A nanobody against a bacterial (p)ppGpp synthetase/hydrolase

The starting design was a 112-residue nanobody lying across a helix and a neighbouring strand of its target, a sequence from the bifunctional (p)ppGpp synthetase/guanosine-3',5'-bis(diphosphate) 3'-pyrophosphohydrolase of Betaproteobacteria. All structures and binding outcomes described here were computed, not measured.

Target sequence: MRERQSERLITADWGRPRDEVFPVDVVVESMDRQGLLRDISEVFSREKINVTAVNTLSKNLQARMAFTLEVHGLDELKRTLALVRDVPGVLSASRR

Starting nanobody: EVQLVESGGGLVQAGGSLRLSCVASGISLSGHMTAWYRQPPGNERDWVATILANATDYADSVKGRFTVSRDNAKNTLYLQMNSLEPEDTATYYCWDNRKEIWGQGTLVTVSS

Folding the sequences together gives this model.
Amino acid sequence: MRERQSERLITADWGRPRDEVFPVDVVVESMDRQGLLRDISEVFSREKINVTAVNTLSKNLQARMAFTLEVHGLDELKRTLALVRDVPGVLSASRR
Amino acid sequence: EVQLVESGGGLVQAGGSLRLSCVASGISLSGHMTAWYRQPPGNERDWVATILANATDYADSVKGRFTVSRDNAKNTLYLQMNSLEPEDTATYYCWDNRKEIWGQGTLVTVSS
Repeated sequence: MRERQSERLITADWGRPRDEVFPVDVVVESMDRQGLLRDISEVFSREKINVTAVNTLSKNLQARMAFTLEVHGLDELKRTLALVRDVPGVLSASRR
Repeated sequence: EVQLVESGGGLVQAGGSLRLSCVASGISLSGHMTAWYRQPPGNERDWVATILANATDYADSVKGRFTVSRDNAKNTLYLQMNSLEPEDTATYYCWDNRKEIWGQGTLVTVSS
């Protein structure tokens, strides 16, 4: 009740943060080949998504990598994962 | 204006080492993919190495001999080249994938 006026002022000014990014971890599983990181990275660069970390989770017969991406929302993330799945040798790409 | 400037090339004997630098201005190299390519005389430009965040990838022909790195504070990409062979003779270029821009290149000549 006492917060009603503060919420009204805040709501009037804060309704549309368009340039905010959120960190999201994605896992990509692929066949191990030269140029794999290059080809996945080209998708992120073309989609103008920053990558702040990459962690190798396993490398036995297949490469499994976690990427920390900065995305603006779920639609951007879904589009990006679909493009990564089309990279030759990628078996799967999903949010962690 | 976005520029990439390579340096550190020169003449070196087989078995030797060189370190190349690529200084970027007008763009931050962090957060997206950057790479080294090389163009041997009379041939097409070949991929050498890629770096994204803390991960690297190499062409099979240089794996184990070359190391790519980046200093984000200096906005500089490096290529450490060890155990050089005459087949490594080329003009070396850095590449920024976000702006799709090449540097002017630095010539490396490896003599036998």

Numbering runs sequentially along each chain and follows no antibody scheme. In CDR1, binder G31 made a backbone hydrogen bond to target V51, and M33 lay on target S41 and E42. In CDR2, L52 rested against target S41, V51, V54 and F67, while D57 hydrogen bonded to the backbone of target G35, L36 and L37, where the helix begins. CDR3 reached target S45 through N97 and the following loop through R98. Framework W47 and D60 lay by target Q34 to R38. All mutations below are in the binder.

Introduced together, L52Y, D57K and N97G were a major setback for predicted binding. The variant could not be placed reliably on the target. It had enlarged a packed leucine, deleted the side chain bonding to target S45, and put a positive charge at the start of a helix, where exposed backbone NH groups generally prefer a negative one.

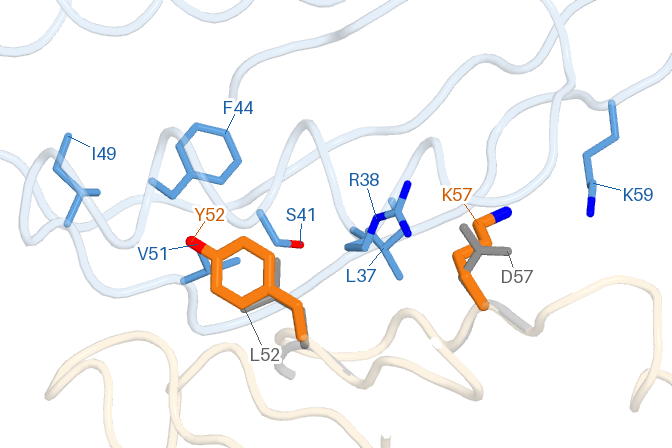
D57K and L52Y overlaid on the earlier pose near target L37, R38, S41 and V51, with old side chains gray, new ones orange and target residues blue. Here and below, any dashes link polar atoms that lie close in one sampled model; the text goes by what most predictions agree on, which may be fewer bonds.

Against the target, the M33E, D57E form was predicted to perform far worse than the starting design. No dependable pose emerged. Position 57 kept its charge on a longer arm, while the new E33 may have been repelled by target E42, which the methionine had touched.

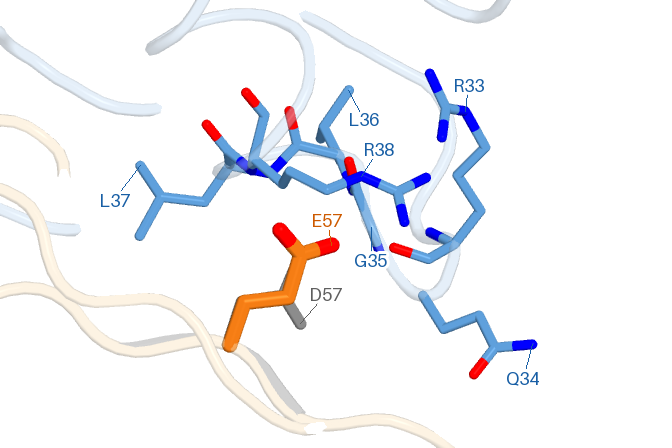
D57E overlaid on the earlier pose beside target G35 to R38.

Here D57K, A59V and R98H sharply lowered predicted binding. Again the pose was unresolved. A59 had only grazed target Q34, so the likelier costs were the charge reversal at 57 and the loss of the arginine's hydrogen bonds to target S45, I49 and N50.

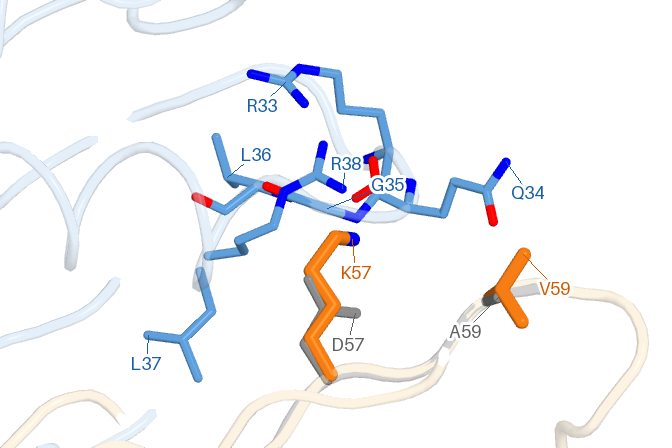
D57K and A59V overlaid on the earlier pose near target Q34 to R38.

With A53L, N54G and R98K, the binder was predicted to outperform the starting design, and it became the current lead. The alanine had touched only target A53, whereas the leucine covered the strand from target V51 to V54. Binder D57 added a bond to the target R38 backbone, and N97 one to target E42. Meanwhile G54 lost the asparagine's bond to target V54, K98 barely reached the target, and G31 lost its backbone bond. Broader hydrophobic cover by L53 plausibly outweighed these losses, though it was not tested alone.

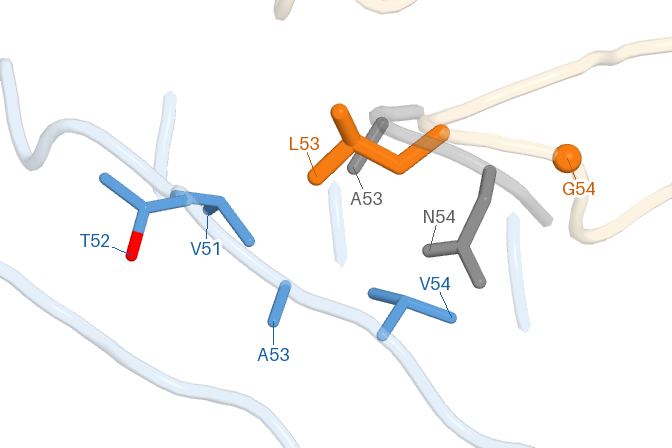
A53L and N54G beside target V51, T52, A53 and V54.

M33Q, T50Q and A59Q together were a large setback for modelled binding. Q33 still lay on target S41 and Q50 on target R38, and only a glancing contact with target Q34 disappeared. The contacts did not explain so large a drop.

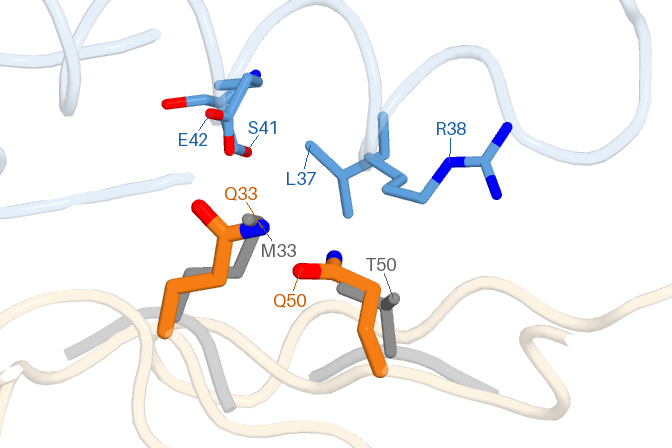
M33Q and T50Q near target L37, R38, S41 and E42.

The L53H, D57G, A59V form was expected to bind far worse than the current lead. It had no well-defined pose. Glycine left no side chain to accept hydrogen bonds from target G35 to R38, and histidine made the cover over the strand more polar.

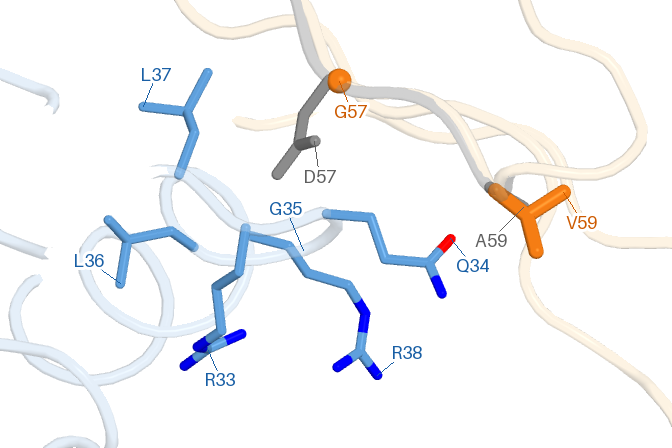
D57G and A59V overlaid on the earlier pose near target Q34 to R38.

G31Q with D57M lowered predicted binding steeply. The binder's position became uncertain. G31 had only brushed target V51 in this lead, so I would suspect the methionine, a poor substitute for a carboxylate facing backbone NH groups.

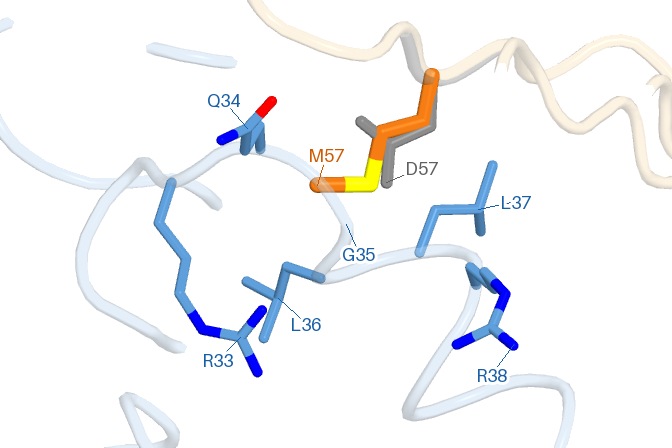
D57M overlaid on the earlier pose beside target G35 to R38.

Carrying L52E and L53Y, the binder was predicted to underperform the current lead by a wide margin. No convincing complex formed in the model. Both leucines had lain on target V51 and V54, and a charge and a bulky ring probably suited that nonpolar surface poorly.

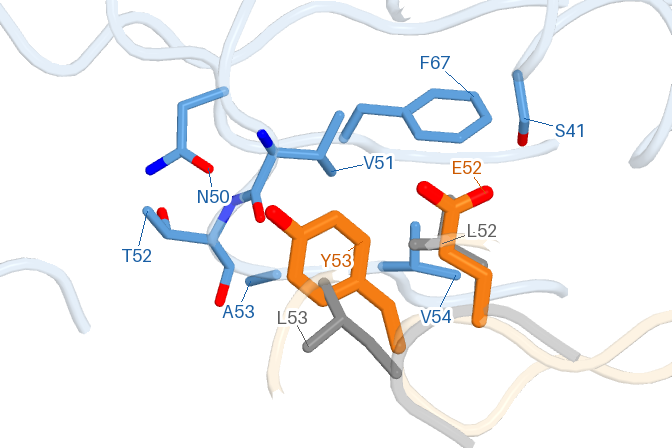
L52E and L53Y overlaid on the earlier pose near target V51, A53, V54 and F67.

Introduced into the lead, L53H, D57Y and N97T were a severe setback for predicted binding. With no trustworthy pose, blame could not be divided. The mutations disturbed the strand cover, the bonds at the helix start and the asparagine linking target E42 and S45 all at once.

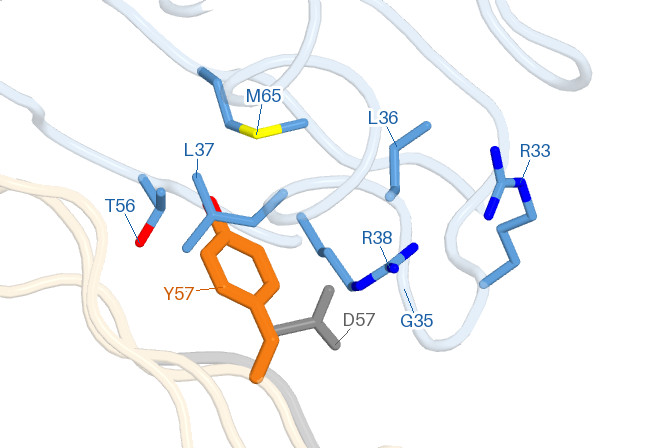
D57Y overlaid on the earlier pose near target G35, L37 and R38.

The G31V, T56S, D57E form performed worse than the current lead in the prediction. It did keep a pose, with E57 bonding to the same target backbone, G35 to R38, as the aspartate had. V31 grazed target N50 instead of V51, and S56, like the threonine, barely met target L37. The contacts gave no clear cause, although glutamate's extra flexibility may have carried a cost.

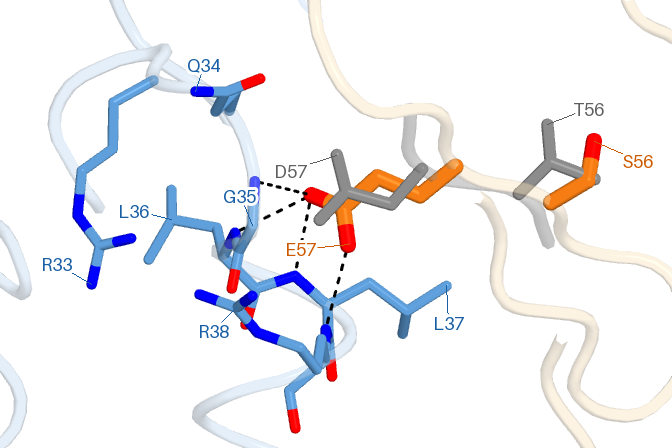
D57E and T56S beside target G35 to R38.

Here S30R and M33S raised predicted binding, and this variant became the current lead. Position 30 made no lasting target contact before or after. At 33, the methionine's packing on target S41 gave way to a hydrogen bond with it, while binder N97 lost its bond to target E42. A short hydroxyl side chain seemed to suit this polar helix face, though an indirect contribution from R30 remained possible.

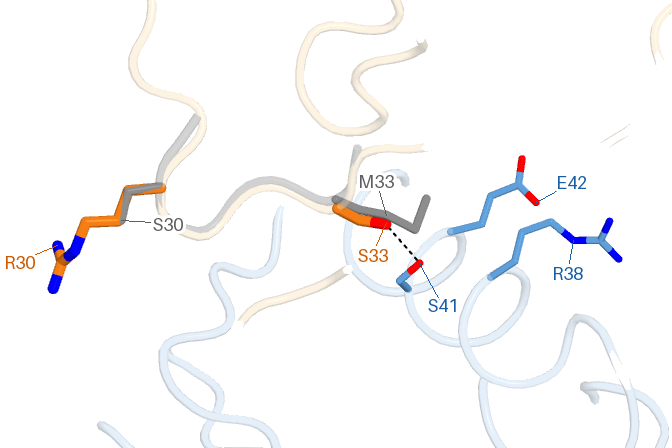
M33S and S30R, shown with target R38, S41 and E42.

With S33V and D57M, the binder fell far short of the current lead in predicted binding. It could not be positioned with confidence. Both mutations swapped a hydrogen-bonding side chain for a nonpolar one, opposite target S41 and the helix start respectively.

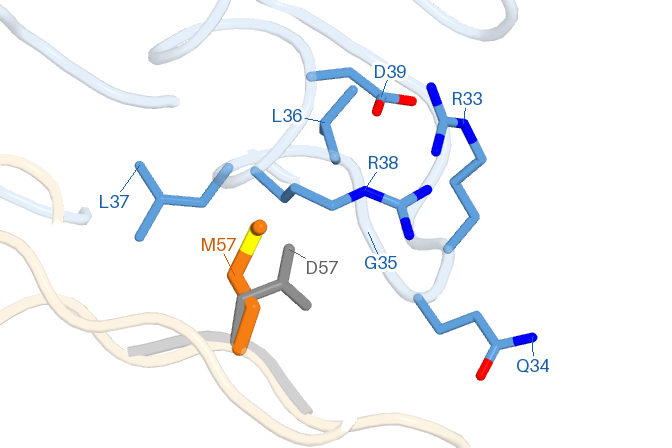
D57M overlaid on the earlier pose near target G35 to D39.

S33G, N97D and K98Y were a large setback for computed binding. The pose was lost even though D57 remained. Glycine removed the hydroxyl that had bonded to target S41, and the CDR3 mutations added a negative charge and removed a positive one near target E42, which may have been repulsive.

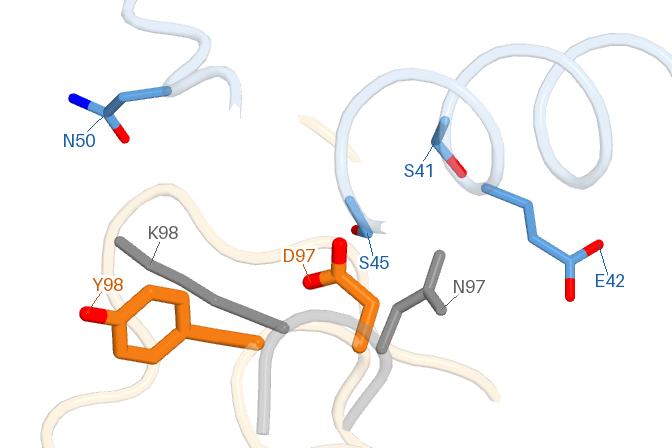
N97D and K98Y overlaid on the earlier pose near target S41, E42, S45 and N50.

The T56S, D57V form was predicted to perform far worse than the current lead. It found no settled pose. T56S had been compatible with a pose alongside E57, which pointed to the valine and its inability to accept hydrogen bonds from the target backbone.

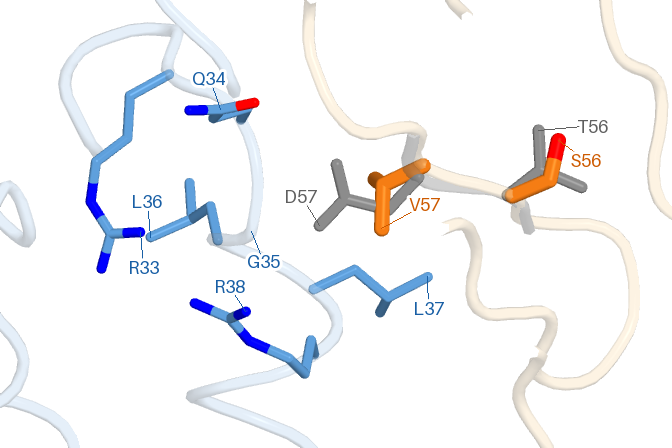
D57V and T56S overlaid on the earlier pose beside target G35 to R38.

Here G54N, N97V and K98R raised predicted binding, making this variant the current lead. Two of the mutations restored starting residues: N54 just touched target V54, and R98 lay against target S45 and K48. Where N97 had only skimmed the helix, V97 packed on target E42, S45 and R46, presumably using the carbon portions of those polar side chains. Binder H32 also gained a bond to target S45 and contact with target K48. CDR1 and CDR3 appeared to seat better together, with no single mutation shown to be responsible.

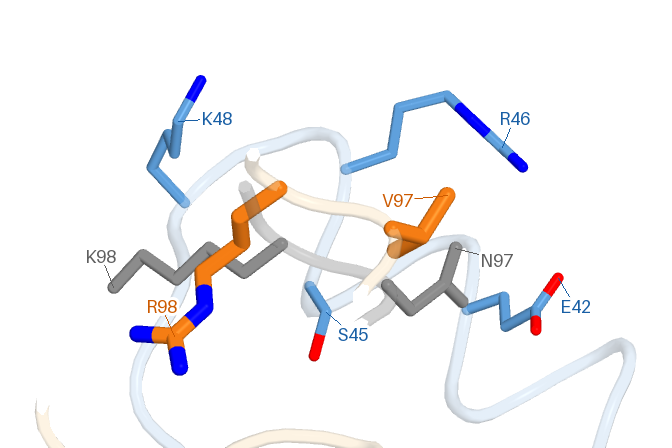
N97V and K98R near target E42, S45, R46 and K48, with the old binder overlaid on the new pose.

With G31K, S33M and V97I, the binder was modelled to underperform the current lead heavily. The lead had regained the backbone bond from G31 to target V51, but K31 only brushed target N50. M33 touched target S41, F44 and S45 without the serine's hydrogen bonds, I97 retained only target E42, and binder H32 lost its hold on target S45 and K48. Larger side chains may have pushed the loops off the helix.

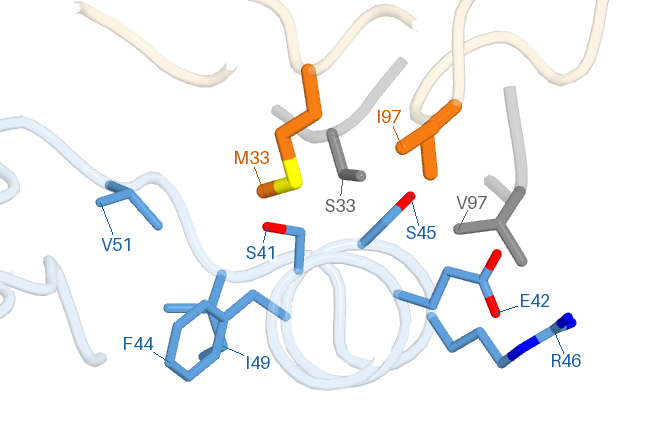
S33M and V97I near target S41, E42, F44, S45 and R46.

Introduced into the lead, L53P, A59Q and W95Y were a major setback for predicted binding. Proline touched only target T52, where leucine had spanned the strand. Y95 lost the tryptophan's hydrogen bond to target E42, while position 59 stayed marginal. Binder H32 again let go of target S45 and K48, and new contacts from binder L52 and R98 apparently did not compensate.

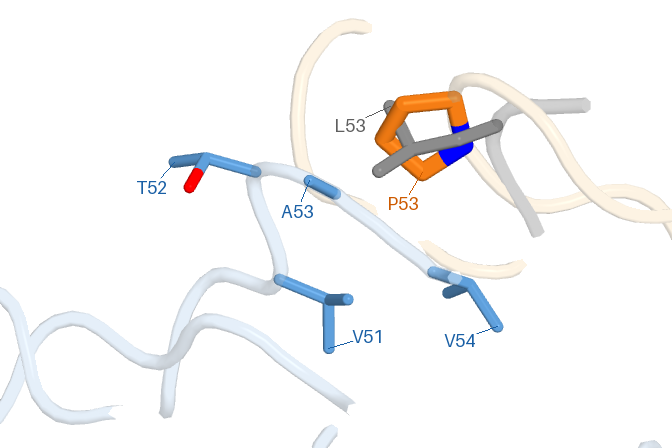
L53P beside target V51 to V54.

The H32P, T50I, D57N form was expected to bind far worse than the current lead. No reliable pose remained. Asparagine has the shape of aspartate without its charge, which probably mattered at the helix start. However, proline also removed the histidine bonding to target S45, and isoleucine altered a residue lying on target R38.

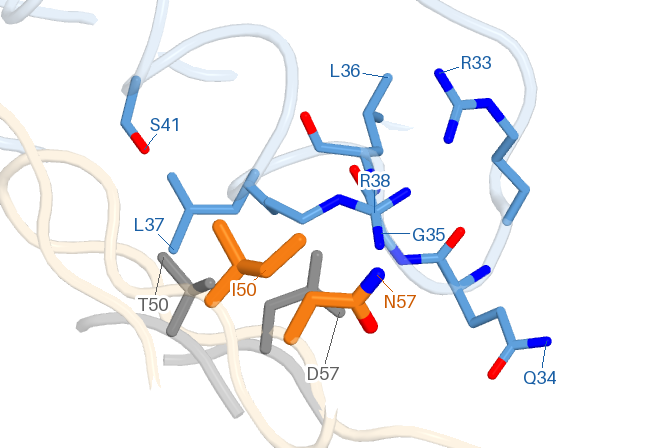
D57N and T50I overlaid on the earlier pose near target G35 to R38 and S41.

Here G31Q and H32T lowered predicted binding. Q31 loosely touched target I49 to T52 without the glycine's backbone bond to target V51. T32 kept a hydrogen bond to target S45 but lost the ring's packing on target S45, K48 and I49, and binder W95 lost its bond to target E42. Keeping the S45 bond was apparently not enough.

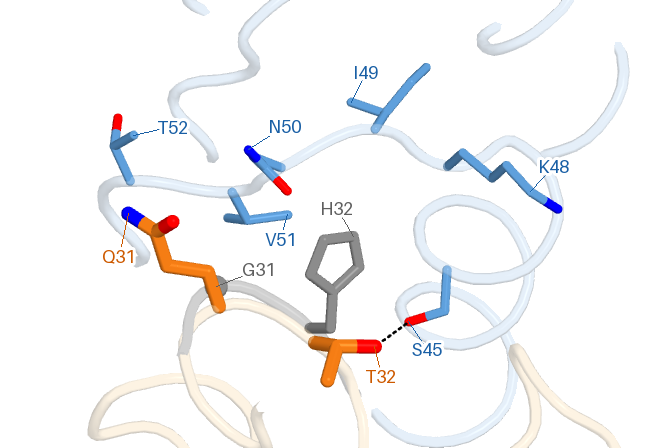
H32T and G31Q near target S45, K48, I49 and V51.

The best design overall was the lead made with G54N, N97V and K98R. It differed from the start by S30R, M33S, A53L and N97V, and was predicted to bind far better, with a confidently modelled interface.

Final nanobody: EVQLVESGGGLVQAGGSLRLSCVASGISLRGHSTAWYRQPPGNERDWVATILLNATDYADSVKGRFTVSRDNAKNTLYLQMNSLEPEDTATYYCWDVRKEIWGQGTLVTVSS

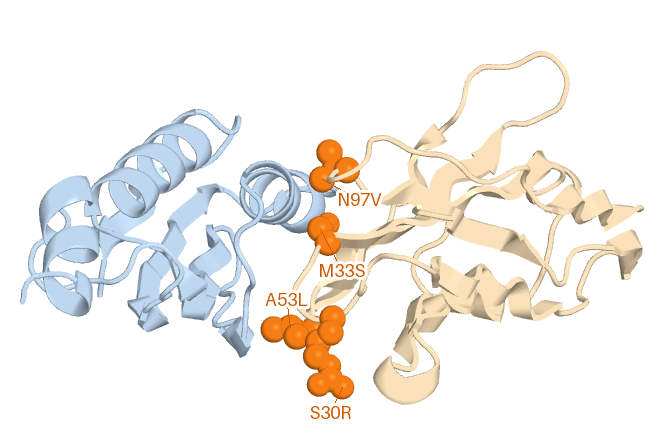
The final complex, with the target pale blue, the binder pale orange and side chains that differ from the start as orange spheres.

For this target, the predictions favored an aspartate at binder position 57, capping the backbone of target G35 to R38. Every variant replacing it fared worse, though always with other mutations, and only glutamate ever kept a pose. They favored leucines at binder 52 and 53 over the strand around target V51 to V54, and glycine at 31 for a close backbone approach to target V51. Along the helix, they favored binder S33 bonding to target S41, W95 bonding to target E42, a compact V97 on the helix surface, and H32 and R98 against target S45 and K48. Binder W47, T50, A55 and D60 completed the contact around the helix start. With the caution that mutations came in groups, the predictions argued against neutral or positive residues at 57, charge, rings or proline in place of the leucines, new acids near target E42, and added bulk at 31 and 33.